Variants of an antibody Fv against Burkholderia UDP-glucose 4-epimerase

The surface covered by this Fv ran along a helix bearing both acidic and hydrophobic side chains, and spread onto the neighbouring strands and loops. It belonged to UDP-glucose 4-epimerase from Burkholderia, of which the sequence below may be a single domain. All structures and effects on binding described here were computed predictions, and none was measured experimentally.

Target: MSMQGVVRDGDWTIGVSTELRPDGAFECRVHVLQRVEPAPLRREFVHGGMFRSEQDAMLDGLHEGMMWIARRRGLARPYA

Starting Fv: VH: EVQLLESGGGLVQPGGSLRLSCAASGFTFSDYAMSWVRQAPGKGLEWVSSISRSGGSTYYADSVKGRFTISRDNSKNTLYLQMNSLRAEDTAVYYCARSLDEYSPRHIGMAVWGQGTTVTVSS VL: QAVLTQPASLSASPGASASLTCTLRSGLRVTLAPVYWYQQKPGSPPQYLLRYFADWLKQQGSGVPSRFSGSKDASANAGILLISGLQSEDEADYYCMIPLGNMAVFGGGTKLTVL

Here is the predicted structure of the unmutated complex.
């Protein structure tokens, strides 16, 4: 069974979904979207750690999405 | 029953060293990340250090980096904190804490706590 | 500037509700962080209460009564611990914590008085 979640903050969206692998570990697929001109910024990755719990997989995937946003914000505002 | 029991606290002069231990029982120690959290007298909680299940990854607060070393011996179910170059501001109760879930890849979520051991650094 | 800010004290009547806030520093977004809550009574170690990221991703500590719940106020950039049906044993210090990279950061704590 997969869990799905979406979190939005301003022009950012992080979507996460989990998959149970045949070996019993959970993976988390992470989608990050920013609504910006001239076109939306998109990033997708599979956070493929070996997770025993679906919640841990989701939290770790969300953390990676947050870190990606943090790096992007720093790069987007070097003189703010 | 799940137990964490800290020891090794005491009175030490500035610049001195102490080694804290945390004996774990009632659970599979090697399945959990572990942390040290301290509380100065009358103050709030401050995270000090964390270590992964295997001991392969260690993390430190900036205030202790370079002076403190976290380690574990999974064969003895024991967590350690080596504290060197102690300062007055290191005076606190030091708590040993276990992560929330087994096999958690993150060391955060201090769900089970010991009773603490007191470190006093004064001249 | 503190990473997490909690009011130093809060008072509420027995049977009422208390709403304890944990405000993140500008530049951090509460919507993107799990917020952990701990209770500490005098002379005792902290005890884990709950973790809240969103309604679909939350966790209650073992044995923690359902009258304790987590939420967020995104406009205030704050995590919230709600304690309903206040009882005298709820009088304690309450700490929030968030993960930040590979570190954990605690708020300064709120002393809750039930009177």
């Amino acid at each position: 069974m997969s869990m799905q979640g979406v979190v939005r903050d301003g022009d950012w969206t992080i979507g996460v979904s989990t998959e149970l692998r045949p070996d019993g570990a959970f993976e988390c697929r992470v989608h990050v979207l920013q609504r910006v001109e001239p076109a939306p910024l998109r990033r997708e990755f599979v956070h493929g750690g070996m997770f025993r719990s679906e919640q841990d997989a989701m939290l770790d995937g969300l953390h990676e999405g947050m870190m990606w946003i943090a790096r992007r914000r720093g790069l987007a505002r070097p003189y703010a | 029953e799940v137990q964490l029991l800290e020891s090794g606290g005491g009175l030490v002069q500035p610049g001195g060293s102490l080694r804290l231990s945390c004996a774990a029982s009632g659970f599979t120690f090697s399945d959990y990340a572990m942390s040290w959290v301290r509380q100065a007298p009358g103050k709030g909680l401050e995270w000090v250090s964390s270590i992964s299940r295997s001991g392969g990854s260690t993390y430190y607060a900036d205030s202790v980096k370079g002076r403190f070393t976290i380690s574990r011996d999974n064969s003895k179910n024991t967590l350690y904190l080596q504290m060197n170059s102690l300062r007055a501001e290191d005076t606190a109760v030091y708590y040993c804490a276990r992560s929330l879930d087994e096999y958690s890849p993150r060391h955060i979520g201090m769900a089970v706590w010991g009773q603490g051991t007191t470190v006093t650094v004064s001249s | 500037q503190a990473v997490l800010t909690q009011p130093a004290s809060l008072s509420a009547s027995p049977g009422a509700s208390a709403s304890l806030t944990c405000t993140l520093r500008s530049g951090l977004r509460v919507t993107l962080a799990p917020v952990y809550w701990y209770q500490q009574k005098p002379g005792s170690p902290p005890q884990y209460l709950l973790r809240y990221f969103a309604d679909w991703l939350k966790q209650q500590g073992s044995g923690v009564p359902s009258r304790f719940s987590g939420s967020k106020d995104a406009s205030a950039n704050a995590g919230i611990l709600l304690i309903s049906g206040l009882q005298s044993e709820d009088e304690a210090d309450y700490y929030c914590m968030i993960p930040l990279g590979n570190m954990a950061v605690f708020g300064g704590g709120t002393k809750l008085t039930v009177l």

Binder residues carry H: or L: for the heavy or light chain, target residues have no prefix, and numbering is sequential along each chain. Each mutant was made from and compared with the template, the best design up to that point.

1. H:R106Y was paired with L:M103D. The CDR-H3 arginine had formed a salt bridge with D60 and lain against H63, while the CDR-L3 methionine had no steady partner. The predicted effect was strongly negative, and no reliable pose emerged. Losing the salt bridge while adding an acid may have suited this partly acidic surface poorly.

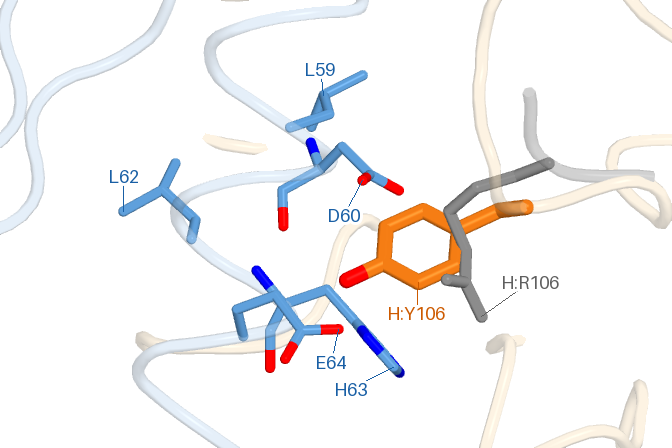
H:R106Y laid onto the template's pose near L59, D60, H63 and E64, with the old side chain gray, the new one orange and target residues blue. Here and below, any dashes link polar atoms that lie close in one sampled model; the text follows the consensus of the predictions, so the two can differ.

2. L:G27Y and L:L57Q changed a CDR-L1 glycine that grazed R73 and a CDR-L2 leucine resting on Q55, M58 and L59. Together they had a large negative predicted effect. The Fv could not be placed with confidence, so a polar amide on the helix and crowding by the tyrosine both remained possible causes.

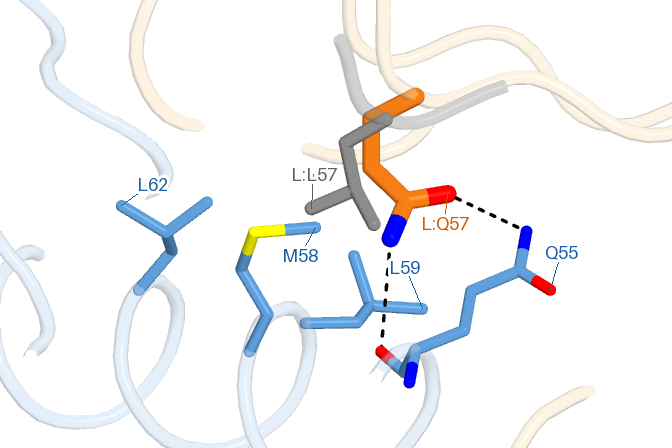
L:L57Q beside Q55, M58, L59 and L62.

3. This mutant combined H:P105A, at a proline touching F51, with L:T31R, at a threonine hydrogen-bonded to D9. The predicted effect was neutral, and the template stayed. In a shifted pose, the alanine lost F51, while the arginine formed a salt bridge with D9 and bonded to the R8 backbone. Gains and losses may have cancelled.

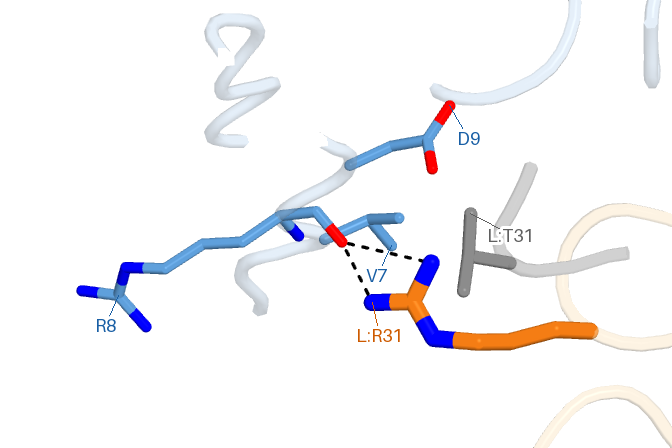
L:T31R with V7, R8 and D9.

4. Tryptophans entered through L:R29W and L:L57W, where the arginine had paired with D9 and the leucine had covered Q55, M58 and L59. The prediction was sharply negative, with no dependable pose. The lost charge pair or the bulk of either ring could have been responsible.

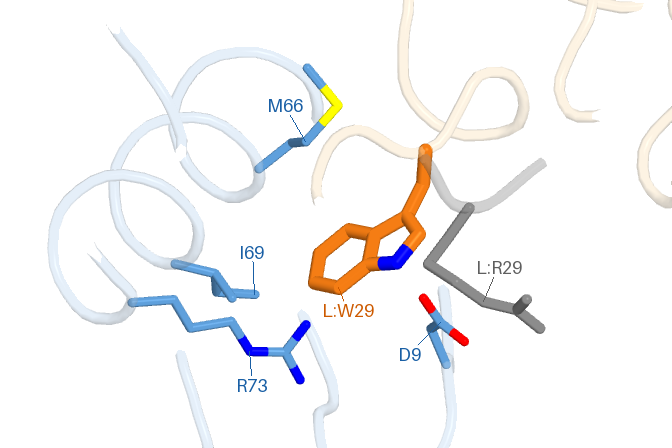
L:R29W near D9, M66, I69 and R73.

5. The single replacement L:L32F altered a CDR-L1 leucine lying against V7, D9 and M66. Its predicted effect was positive, and the mutant became the template. The phenylalanine kept those partners and also reached R8, W12, I14 and I69. The larger ring probably filled the mostly hydrophobic space between strands and helix more completely.

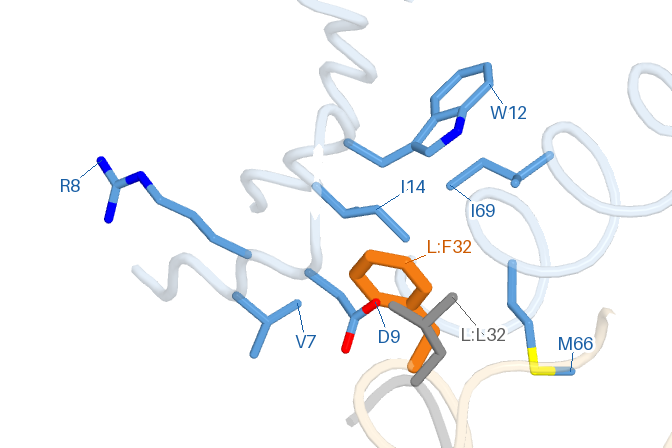
L:L32F among V7, D9, W12, I14, M66 and I69.

6. L:F32L, at the ring between strands and helix, came with L:M103Y, at a methionine that brushed P78. The pair had a negative predicted effect. The tyrosine bonded to R77 and leaned on P78, but the leucine no longer reached R8, W12, I14 or I69. The new loop contacts apparently did not compensate for the lost packing.

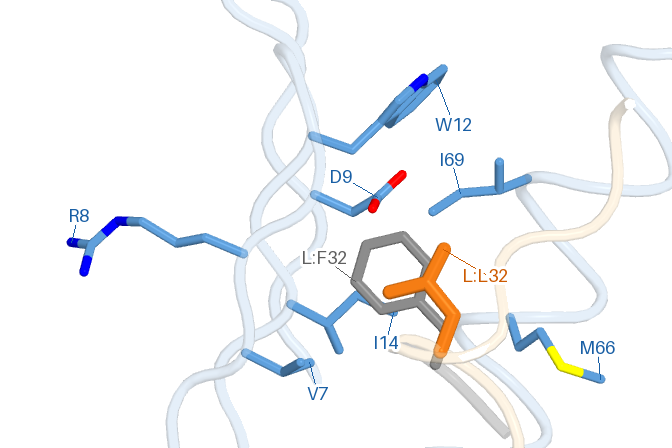
L:F32L among V7, D9, W12, I14, M66 and I69.

7. H:R106L and L:M103D replaced the arginine, which now paired with D60 and E64 and touched H63, and the methionine at the edge of P78. The predicted effect was heavily negative, leaving no trustworthy pose. Leucine cannot pair with the helix acids, a plausible cause, but both replacements of H:R106 so far had come with L:M103D, so the blame could not be divided.

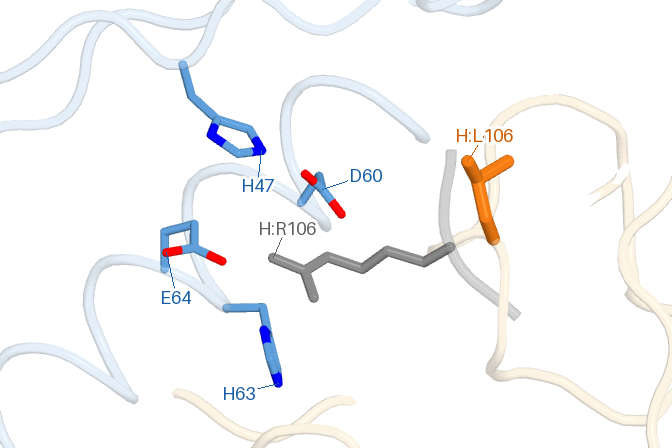
H:R106L laid onto the template's pose, with H47, D60, H63 and E64.

8. In CDR-H3, H:D101N changed an aspartate close to D56, and H:Y103F a tyrosine lying on R52. The predicted effect was positive, and both entered the template. The asparagine hydrogen-bonded to D56, and the phenylalanine touched M50 as well as R52. Turning repulsion between acids into a hydrogen bond seemed the likelier benefit, although this mutant alone could not show it.

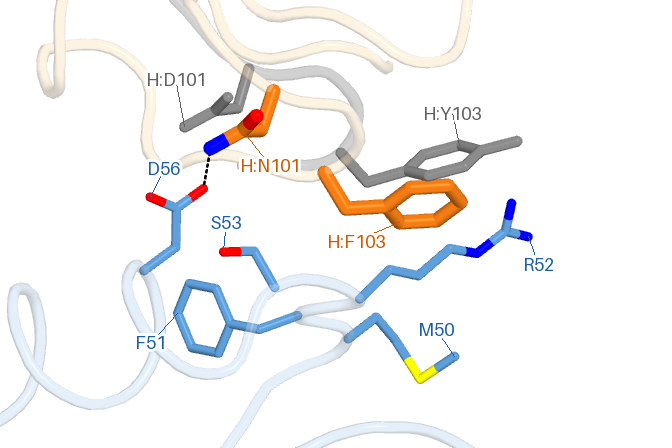
H:D101N and H:Y103F with M50, F51, R52 and D56.

9. L:T31D was combined with L:R51V. The threonine had bonded to D9, while the framework arginine had bonded to Q55, paired with D56 and touched L59. A strongly negative predicted effect followed, without a credible pose. An acid placed beside D9 was probably repelled, and losing the arginine may have contributed.

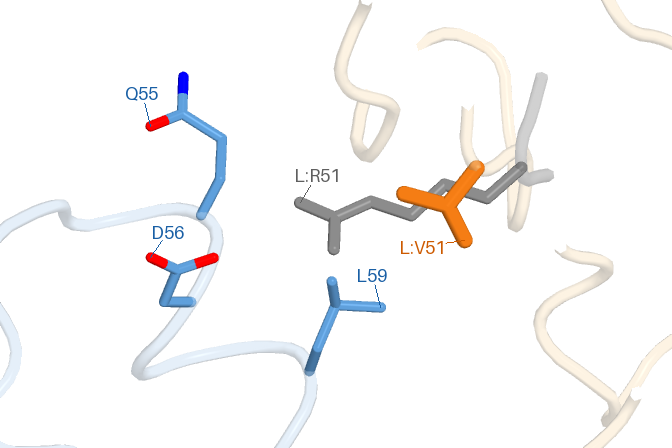
L:R51V beside Q55, D56 and L59.

10. The CDR-L1 replacements L:L28W and L:P34Q changed a leucine that only skimmed P78 and a proline against L59. This mutant took over as template, its predicted effect being positive. The tryptophan spread over M67, A70 and L75, the glutamine stayed on L59, and L:V3 and L:L100 settled against P78. Covering the hydrophobic end of the helix was a likely reason, though neither replacement was tested alone.

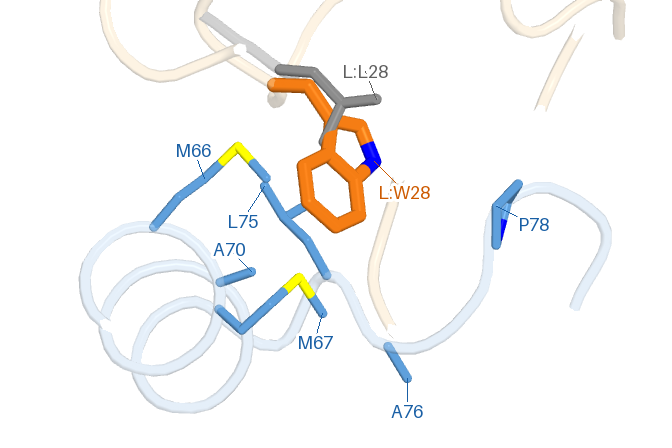
L:L28W with M67, A70, L75 and P78.

11. L:W28V shortened the side chain over M67, A70 and L75, and L:G101N replaced a CDR-L3 glycine whose backbone bonded to H63. The predicted effect was negative by a wide margin. The valine found no steady partner, and the asparagine merely grazed H63 and M67. Uncovering the hydrophobic patch, losing the backbone bond, or both could explain this.

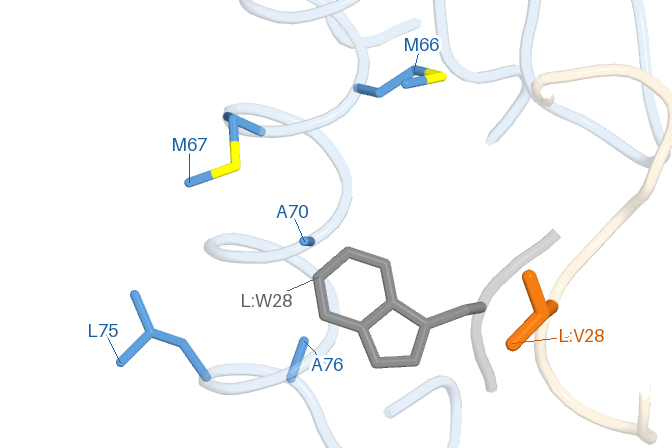
L:W28V near M66, M67, A70 and L75.

12. H:F103Y alone restored the hydroxyl to the ring lying on R52. The predicted effect was negligible, so phenylalanine was retained. The tyrosine touched M50 and R52 and hydrogen-bonded to the latter. Either ring seemed to serve, which pointed to H:D101N as the useful part of mutant 8.

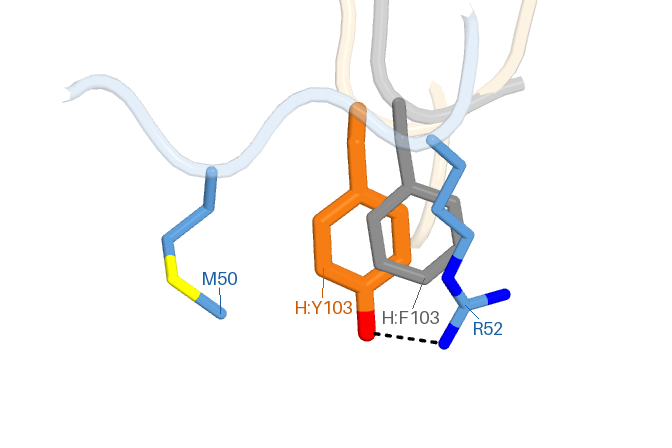
H:F103Y with M50 and R52.

13. L:F32S and L:G101V replaced the ring between strands and helix and the glycine bonded to H63. Their joint predicted effect was strongly negative. The pose moved, leaving the serine on Y79 and the valine on M67 and P78, while H:N101 exchanged D56 for D60. The Fv had probably lost anchoring from the ring, the backbone bond or both.

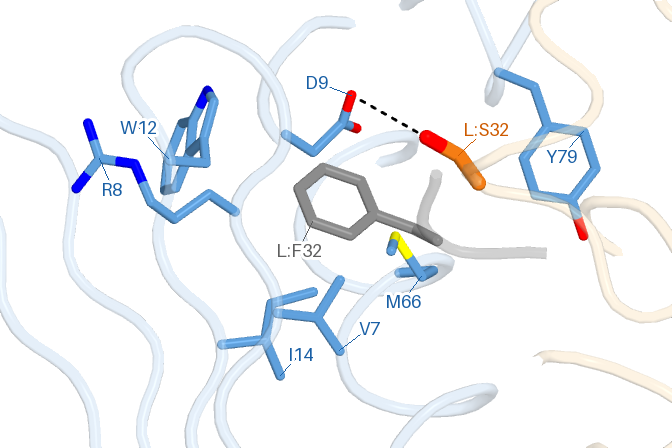
L:F32S with V7, D9, W12, I14, M66 and Y79.

14. L:R51N by itself replaced the arginine that paired with D56 and rested on L59. The prediction was essentially unchanged, and the template kept its arginine. The asparagine made only glancing contact with L59, L:F53 left that residue, and L:W56 gained L62. The salt bridge thus looked dispensable, making L:T31D the stronger suspect in mutant 9, although valine here was not tested alone.

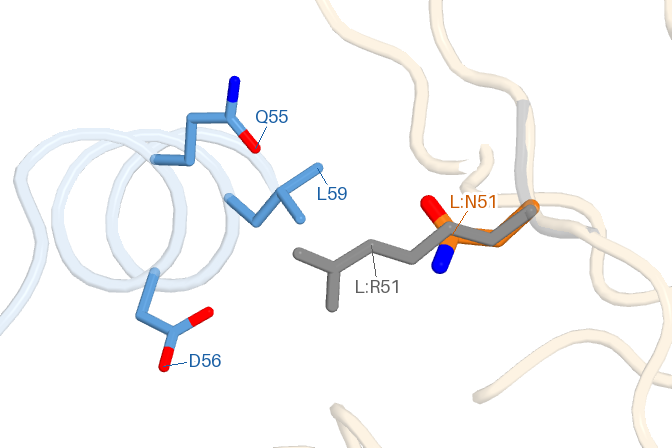
L:R51N beside Q55, D56 and L59.

15. Tyrosines were introduced by L:Q34Y and L:W56Y, where the glutamine had touched L59 and the tryptophan G5 and M58. The predicted effect was large and negative. L:Y34 lay on H63 and L:Y56 on V7 instead, and L:R25 lost its bond to the P78 backbone. Poorer coverage of M58 and L59 may have been the cost, with neither replacement singled out.

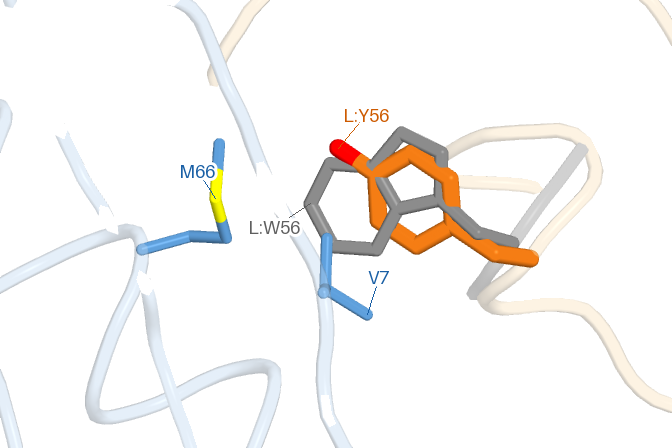
L:W56Y with V7 and M66, the template laid onto the mutant's pose.

16. L:T31N exchanged the threonine bonded to D9 for an amide. With a neutral predicted effect, it was not carried forward. The asparagine kept the D9 bond and added one to the R8 backbone, while L:R25 lost its bond to P78. One hydrogen-bond donor apparently did about as well as another.

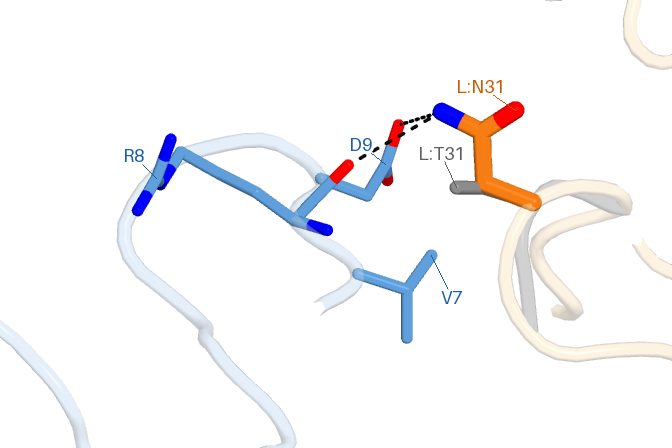
L:T31N with V7, R8 and D9.

17. H:P105T and L:M103L changed a proline lying on F51 and D60 and a methionine now resting on P78. The predicted effect was neither positive nor negative, and the template stood. The threonine only brushed the proline's partners, while the leucine held on to P78. The proline's packing seemed to matter little, and leucine was probably an adequate hydrophobic substitute for methionine.

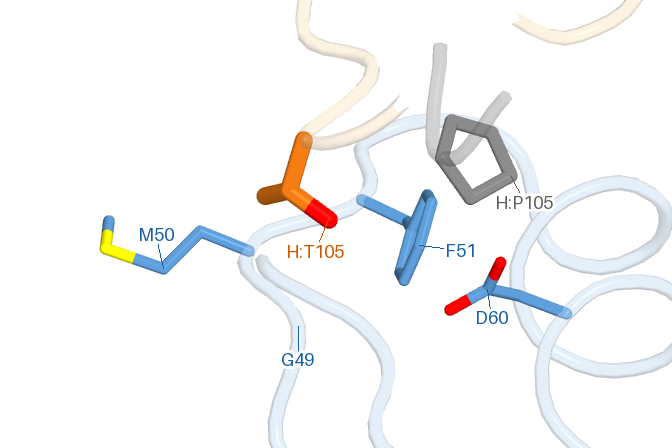
H:P105T near G49, M50, F51 and D60, the template laid onto the mutant's pose.

The best design overall was mutant 10, which carried H:D101N, H:Y103F, L:L28W, L:L32F and L:P34Q and ranked far above the starting Fv in the predictions.

Final Fv: VH: EVQLLESGGGLVQPGGSLRLSCAASGFTFSDYAMSWVRQAPGKGLEWVSSISRSGGSTYYADSVKGRFTISRDNSKNTLYLQMNSLRAEDTAVYYCARSLNEFSPRHIGMAVWGQGTTVTVSS VL: QAVLTQPASLSASPGASASLTCTLRSGWRVTFAQVYWYQQKPGSPPQYLLRYFADWLKQQGSGVPSRFSGSKDASANAGILLISGLQSEDEADYYCMIPLGNMAVFGGGTKLTVL

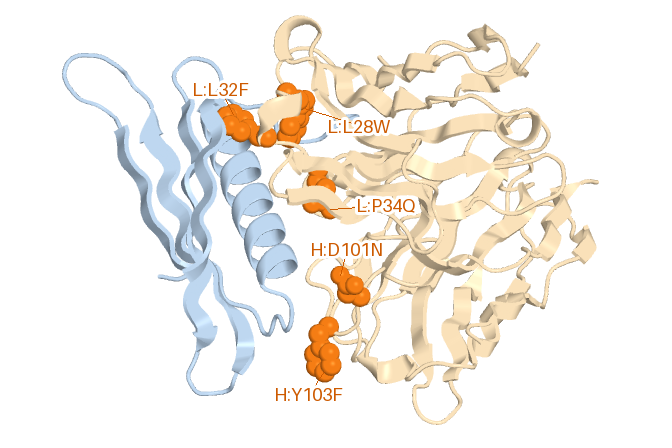
The whole final complex, with the target pale blue, the binder pale orange and the side chains that differ from the start as orange spheres.

The predictions favored a binder that covered this target's hydrophobic patches with large CDR-L1 aromatics. The clearest case was L:F32, against V7, W12, I14, M66 and I69, while L:W28 over M67, A70 and L75 was supported only by paired replacements. Opposite the target's acids, the favored designs placed neutral donors or positive charges: H:N101 at D56, H:R106 at D60, and L:R29 and L:T31 at D9. They also kept L:F53, L:W56 and L:L57 around M58 and L59, and a glycine at L:101 with its backbone bonded to H63.

There was room for either phenylalanine or tyrosine at H:103, other donors at L:31, asparagine at L:51, small residues at H:105 and leucine at L:103. The predictions argued against acids facing D9 or D56, shrinking L:F32 or L:W28, removing H:R106 or L:R29, adding a side chain to L:G101, and disturbing L:W56 or L:L57. These warnings came from double mutants, so accompanying replacements such as L:M103D, L:G27Y and L:Q34Y remained suspect too.